Side chains at the edge of a minibinder

The starting design is a 64-residue minibinder that lays its third strand alongside a strand of its target, a gamma-butyrobetaine hydroxylase-like N-terminal domain-containing protein from Myxococcota.

Target sequence: MDPRFRCKAIKSPRGGKVTEIEWGDGHRGVYPHDILRGYCPCAGCQGHEGTIKFQYPTGVQLELDGIEPVGNYALRLTWFDGHGSGLYSYVYLRALCHCDECRPGAMKDDRSELPRS

Starting design: QNPEVRRGRRILRRLIREGLARIFPQKDREVAIFFISRKKGKPEWHIKIGPEDEALATVARIVQ

The binder's Pro43, Trp45, Ile47 and Ile49 form backbone hydrogen bonds with the target's Arg14, Ser12, Ile10 and Lys8, respectively. Trp45 and Ile47 also reach the target's stretch from Leu64 to Pro69. From the binder's first strand, Phe24 rests on target Glu68 and Pro69, and Lys27 on target Asn72, while Glu30 of its second strand pairs with target Arg6. Every structure and outcome here comes from a prediction model, with nothing measured in a lab.

What does F24W do, placing a larger aromatic ring on the binder's first strand?

Result: Predicted binding is about the same, and the starting design remains the running best. Tryptophan stays on target Pro69 but leaves Glu68, and binder Ile49 stops packing against target Lys8. Either ring seems to cover the proline adequately.

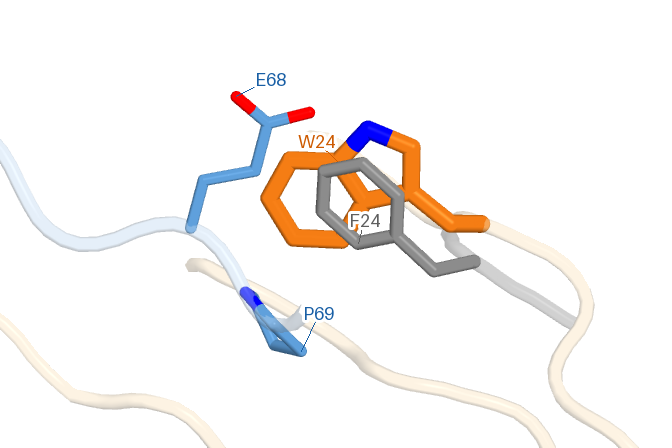
F24W beside target Glu68 and Pro69, with the old side chain in gray, the new one in orange and the target's residues in blue. Each close-up shows one of several predicted models, with close polar atoms joined by dashes; a bond that most other predictions lack is treated as absent in the text.

Does it matter if I47L moves the branch of a side chain in the binder's third strand?

Result: The variant is a better predicted binder and becomes the running best. Leucine keeps the backbone bond to target Ile10 and the packing on Ile10 and Pro69, but loses target Ile67, while binder Trp45 ceases to pack on target Ser12. These contacts do not explain the gain, though branching farther from the backbone may suit this nonpolar patch.

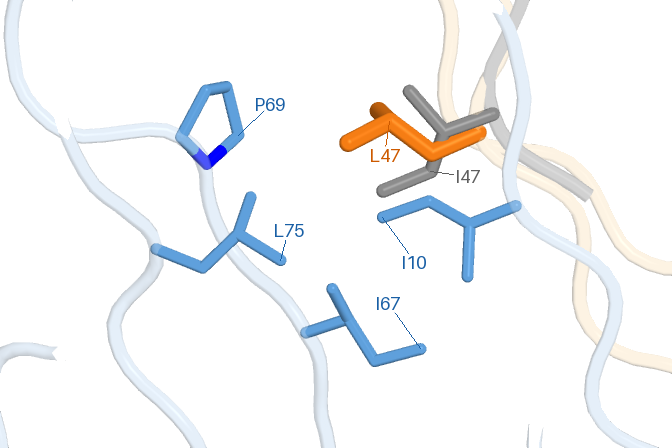
I47L among target Ile10, Ile67, Pro69 and Leu75.

How does the design fare with Q26Y, which trades a flexible amide on the first strand for a phenol ring?

Result: It is far less likely to bind, by the model, so Gln26 stays. The glutamine hydrogen bonds to the backbone of target Gly71. Tyrosine instead lies against target Asn72 and bonds to its backbone and to target Tyr90, while binder Phe24 loses target Glu68. Making room for the ring may disturb the strand more than the new bonds can repay.

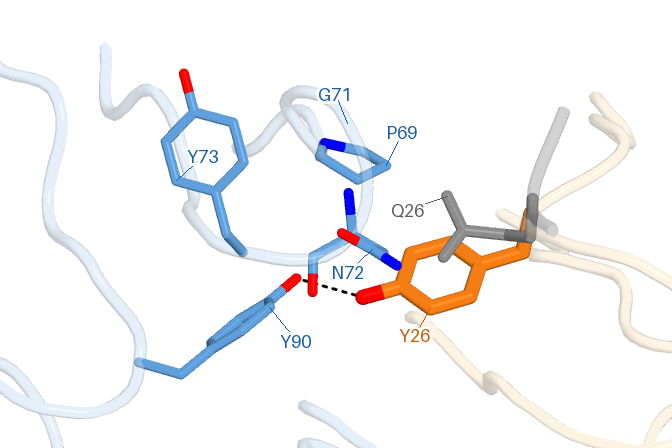
Q26Y with target Gly71, Asn72 and Tyr90.

What happens when L47F brings an aromatic ring to the patch around target Ile10?

Result: This substitution is expected to reduce affinity sharply, and the running best keeps Leu47. Leucine sits against target Ile10 and Pro69, whereas the phenylalanine variant cannot be placed reliably on the target. The ring may be too bulky, but there are no trustworthy contacts to show it.

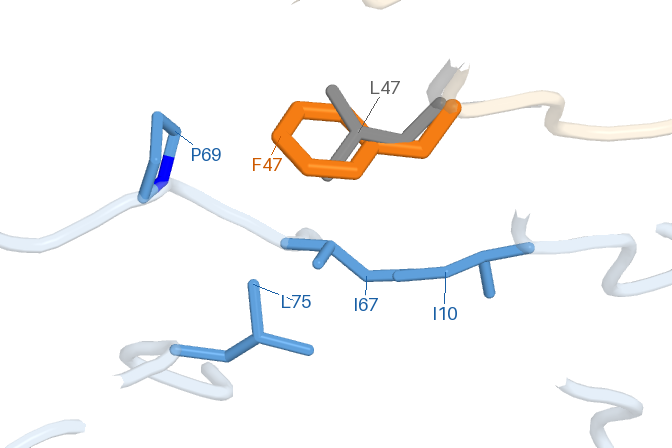
L47F near target Ile10, Ile67, Pro69 and Leu75.

Farther along the third strand, what comes of I49S and its small polar side chain?

Result: The variant is far inferior by the score and is set aside. Serine retains the backbone pairing with target Lys8 and adds hydrogen bonds to the backbone of Cys7 and Lys8, but gives up isoleucine's packing on Cys7. Elsewhere, binder Arg22 gains a salt bridge to target Glu68, and binder Gln26 loses its bond to target Gly71. Polar groups must shed water to pair, so the new bonds probably make a poor exchange for nonpolar contact.

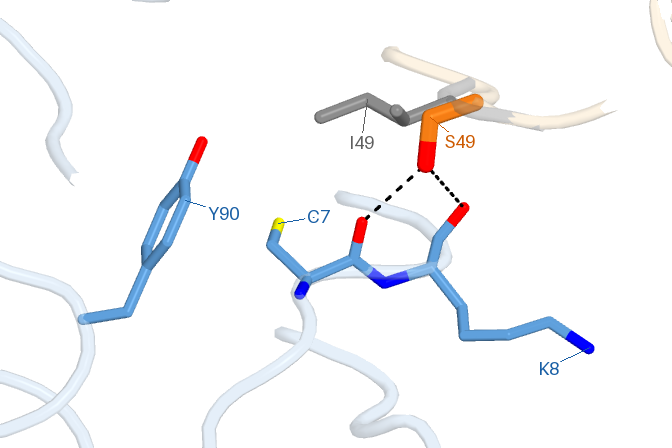
I49S with target Cys7, Lys8 and Tyr90.

At the other end of that strand, how does P43E affect the design?

Result: It is expected to enhance affinity, and Glu43 joins Leu47 in the running best. Like proline, glutamate bonds to the backbone of target Arg14 and packs against that residue. With the contacts unchanged the reason is uncertain, but a negative charge near the positive arginine, or a less constrained backbone, could help.

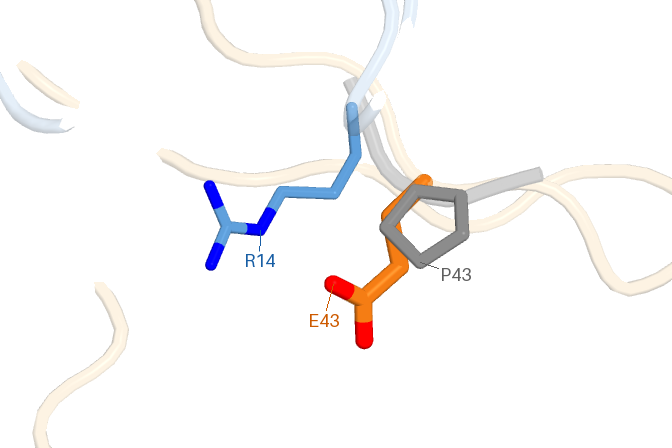
P43E next to target Arg14.

What follows when F24V replaces the first strand's ring with a short branched side chain?

Result: Valine makes a much poorer predicted binder, so Phe24 is retained. The ring covers target Glu68 and Pro69, while valine finds no lasting contact. Binder Gln26 also loses its bond to target Gly71, and binder Lys27 its packing on target Asn72. An aromatic ring here appears to anchor the neighboring residues as well.

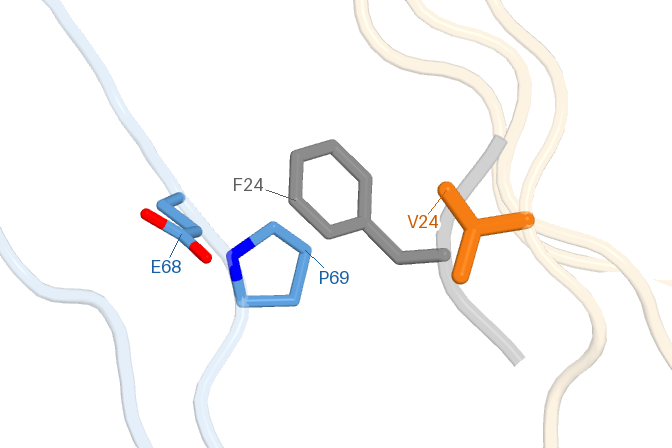
F24V opposite target Glu68 and Pro69.

What is the effect of K27Q, which removes a positive charge from the same strand?

Result: By the model, binding is about as likely as before, and Lys27 stays. Lysine packs on target Asn72 and hydrogen bonds to it through the binder's backbone. Glutamine also packs there and bonds through its side chain, although binder Trp45 loses contact with target Arg14. The charge seems to matter little beside this neutral asparagine.

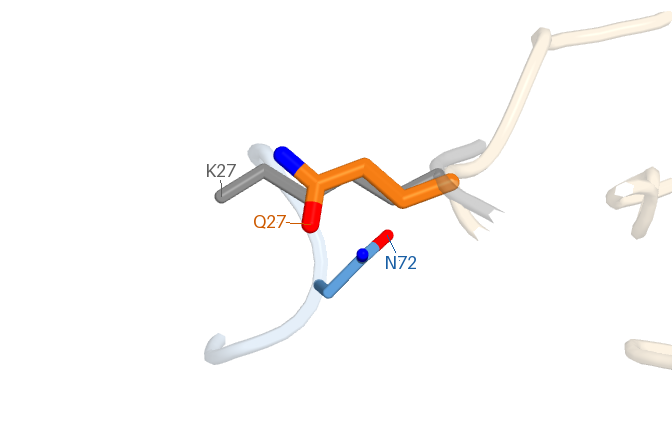
K27Q alongside target Asn72.

With Glu43 now in the binder, how does L47F turn out?

Result: The design is again far less likely to bind, by the model, and Leu47 remains. This time phenylalanine is placed with the same contacts as leucine, bonding to the backbone of target Ile10 and packing on Ile10 and Pro69. The contacts leave the drop unexplained, though a rigid, flat ring could touch the same partners while fitting them poorly.

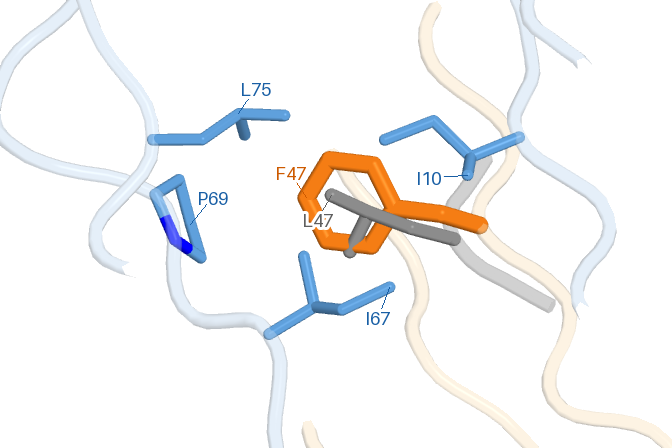
L47F surrounded by target Ile10, Ile67, Pro69 and Leu75.

What does W45L do, exchanging a large ring on the third strand for a compact aliphatic group?

Result: This step is superior by the score, and Leu45 is carried forward. Leucine preserves the backbone bond to target Ser12 and the packing on Arg14, Leu64, Asp65 and Ile67, giving up only Gly66. Meanwhile, binder Phe34 and Leu47 both come into contact with target Ile67. Removing the bulky ring plausibly lets these neighbors close in.

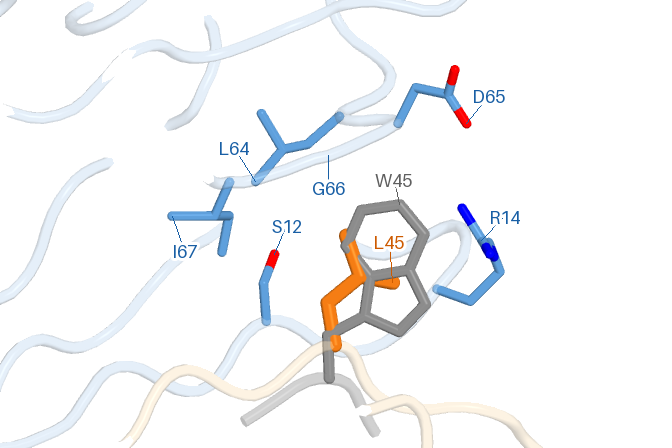
W45L amid target Ser12, Arg14, Leu64, Asp65, Gly66 and Ile67.

How does the design respond when E30D shortens an acidic side chain on the second strand?

Result: Expected affinity hardly moves, and the running best keeps Glu30. Glutamate forms a salt bridge with target Arg6, whereas aspartate has no consistent partner on the target. That bridge apparently adds little, as is common for charge pairs that compete with water.

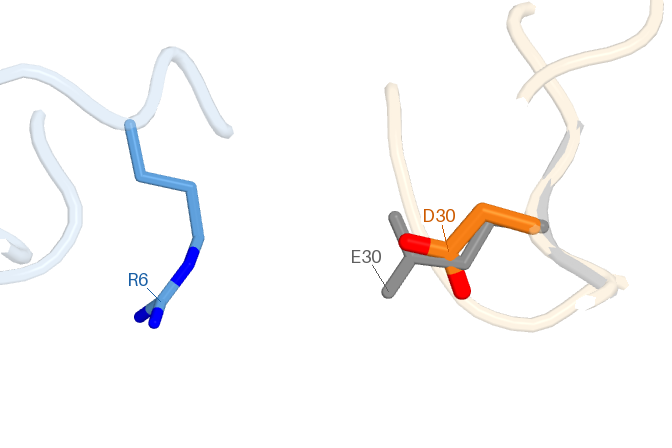
E30D near target Arg6.

And the same shortening on the third strand, E43D?

Result: The two designs are roughly level by the score, so Glu43 stays. In the running best, glutamate now makes a salt bridge with target Arg14. Aspartate lacks it but keeps the backbone bond and packing, which suggests that the earlier gain over proline does not depend on this particular bridge.

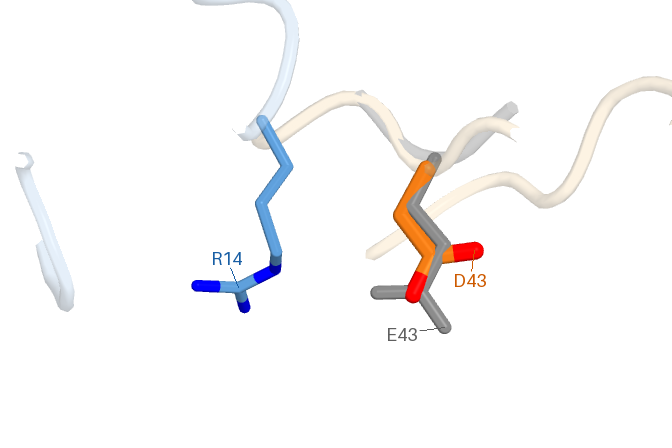
E43D beside target Arg14.

What if L47M offers the target a longer, unbranched side chain?

Result: Methionine gives a comparable predicted binder and is not carried forward. It keeps leucine's contacts with target Ile10, Ile67 and Pro69 and adds Glu68, while binder Leu45 loses target Asp65. Its flexibility may let it adapt to a space that suits phenylalanine poorly.

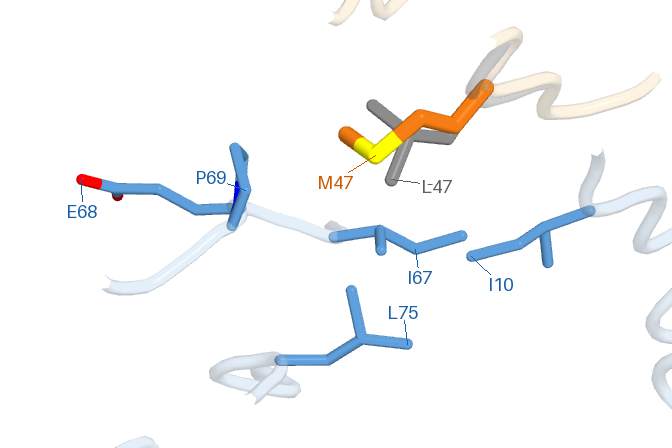
L47M with target Ile10, Ile67, Glu68, Pro69 and Leu75.

How does L45I fare, moving that side chain's branch next to the backbone?

Result: Little change in affinity is expected, and Leu45 remains. Isoleucine holds the backbone bond to target Ser12 and the packing on Arg14 and Ile67, but leaves Leu64 and Asp65. Binder Phe34 and Leu47 lose target Ile67, and the running best's bridge from Arg22 to target Glu68 goes too. Since these losses cost so little, leucine's advantage over tryptophan may owe more to smaller size than to its neighbors' added contacts.

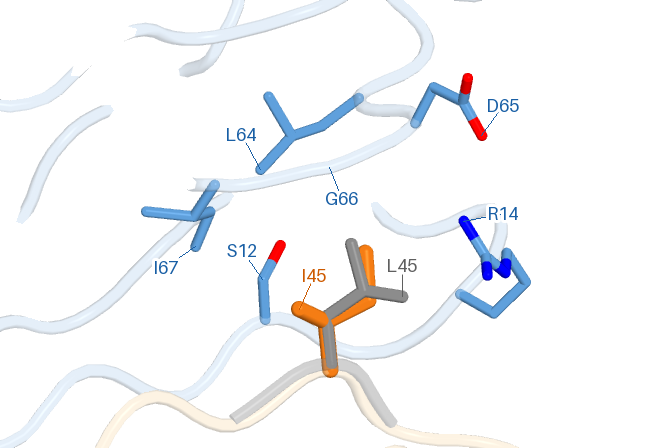
L45I among target Ser12, Arg14, Leu64, Asp65 and Ile67.

One residue away, what does E44W do by swapping an acid for a large aromatic group?

Result: The model finds binding about equally likely, leaving the running best unchanged. Tryptophan lies on target Lys11 and Pro13, as glutamate does, and also reaches Ser12, but binder Leu45 loses target Arg14 and Ile67. The changes may offset one another, or each may be minor.

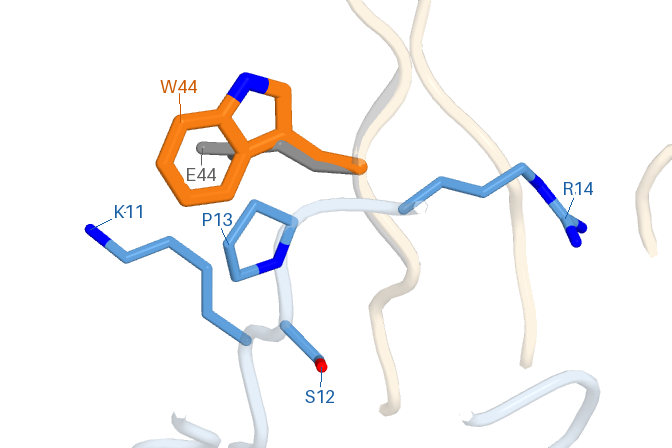
E44W against target Lys11, Ser12, Pro13 and Arg14.

What about a small neutral amide there, with E44N?

Result: It is essentially tied with the running best by the score, and Glu44 stays. Asparagine makes the same contacts with target Lys11 and Pro13, while binder Leu45 loses target Ile67. Neither size nor charge seems decisive at this position.

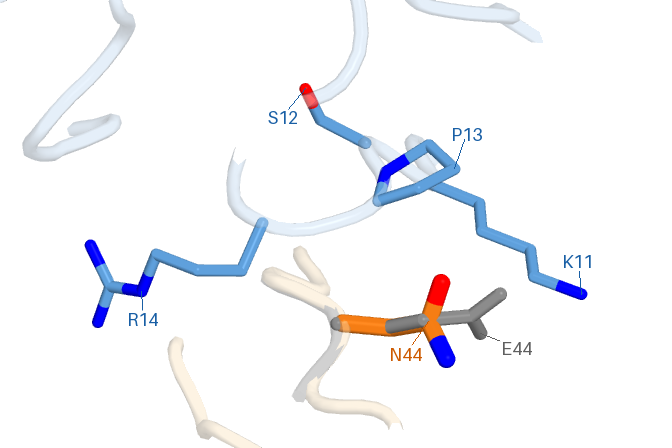
E44N alongside target Lys11, Ser12, Pro13 and Arg14.

The best design overall carries P43E+W45L+I47L. It is a far better predicted binder than the start, and its interface is modelled with confidence.

Final design: QNPEVRRGRRILRRLIREGLARIFPQKDREVAIFFISRKKGKEELHLKIGPEDEALATVARIVQ

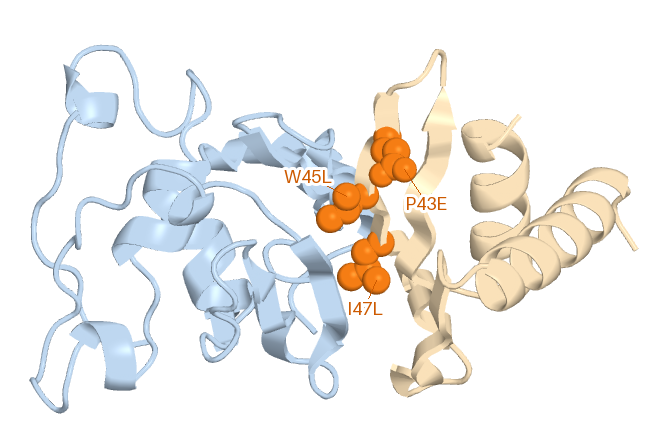
The whole final complex, with the target in pale blue, the binder in pale orange and the side chains that differ from the start as orange spheres.

Against this target, the predictions favor a binder strand that pairs with the target's backbone from Lys8 to Arg14 and presents medium-sized nonpolar side chains. That means leucine or isoleucine at binder position 45 near target Ile67, leucine or methionine at 47 against target Ile10 and Pro69, and isoleucine at 49 against target Cys7. They also favor an acidic residue over proline at binder position 43 beside target Arg14, an aromatic ring at 24 over target Pro69, and glutamine at 26 by target Gly71.

Binder positions 27, 30 and 44 tolerate the substitutions tried. Tryptophan at 45 and isoleucine at 47 are less favored, and the choices most worth avoiding, by the model, are valine at 24, tyrosine at 26, phenylalanine at 47 and serine at 49, even where they bring extra hydrogen bonds.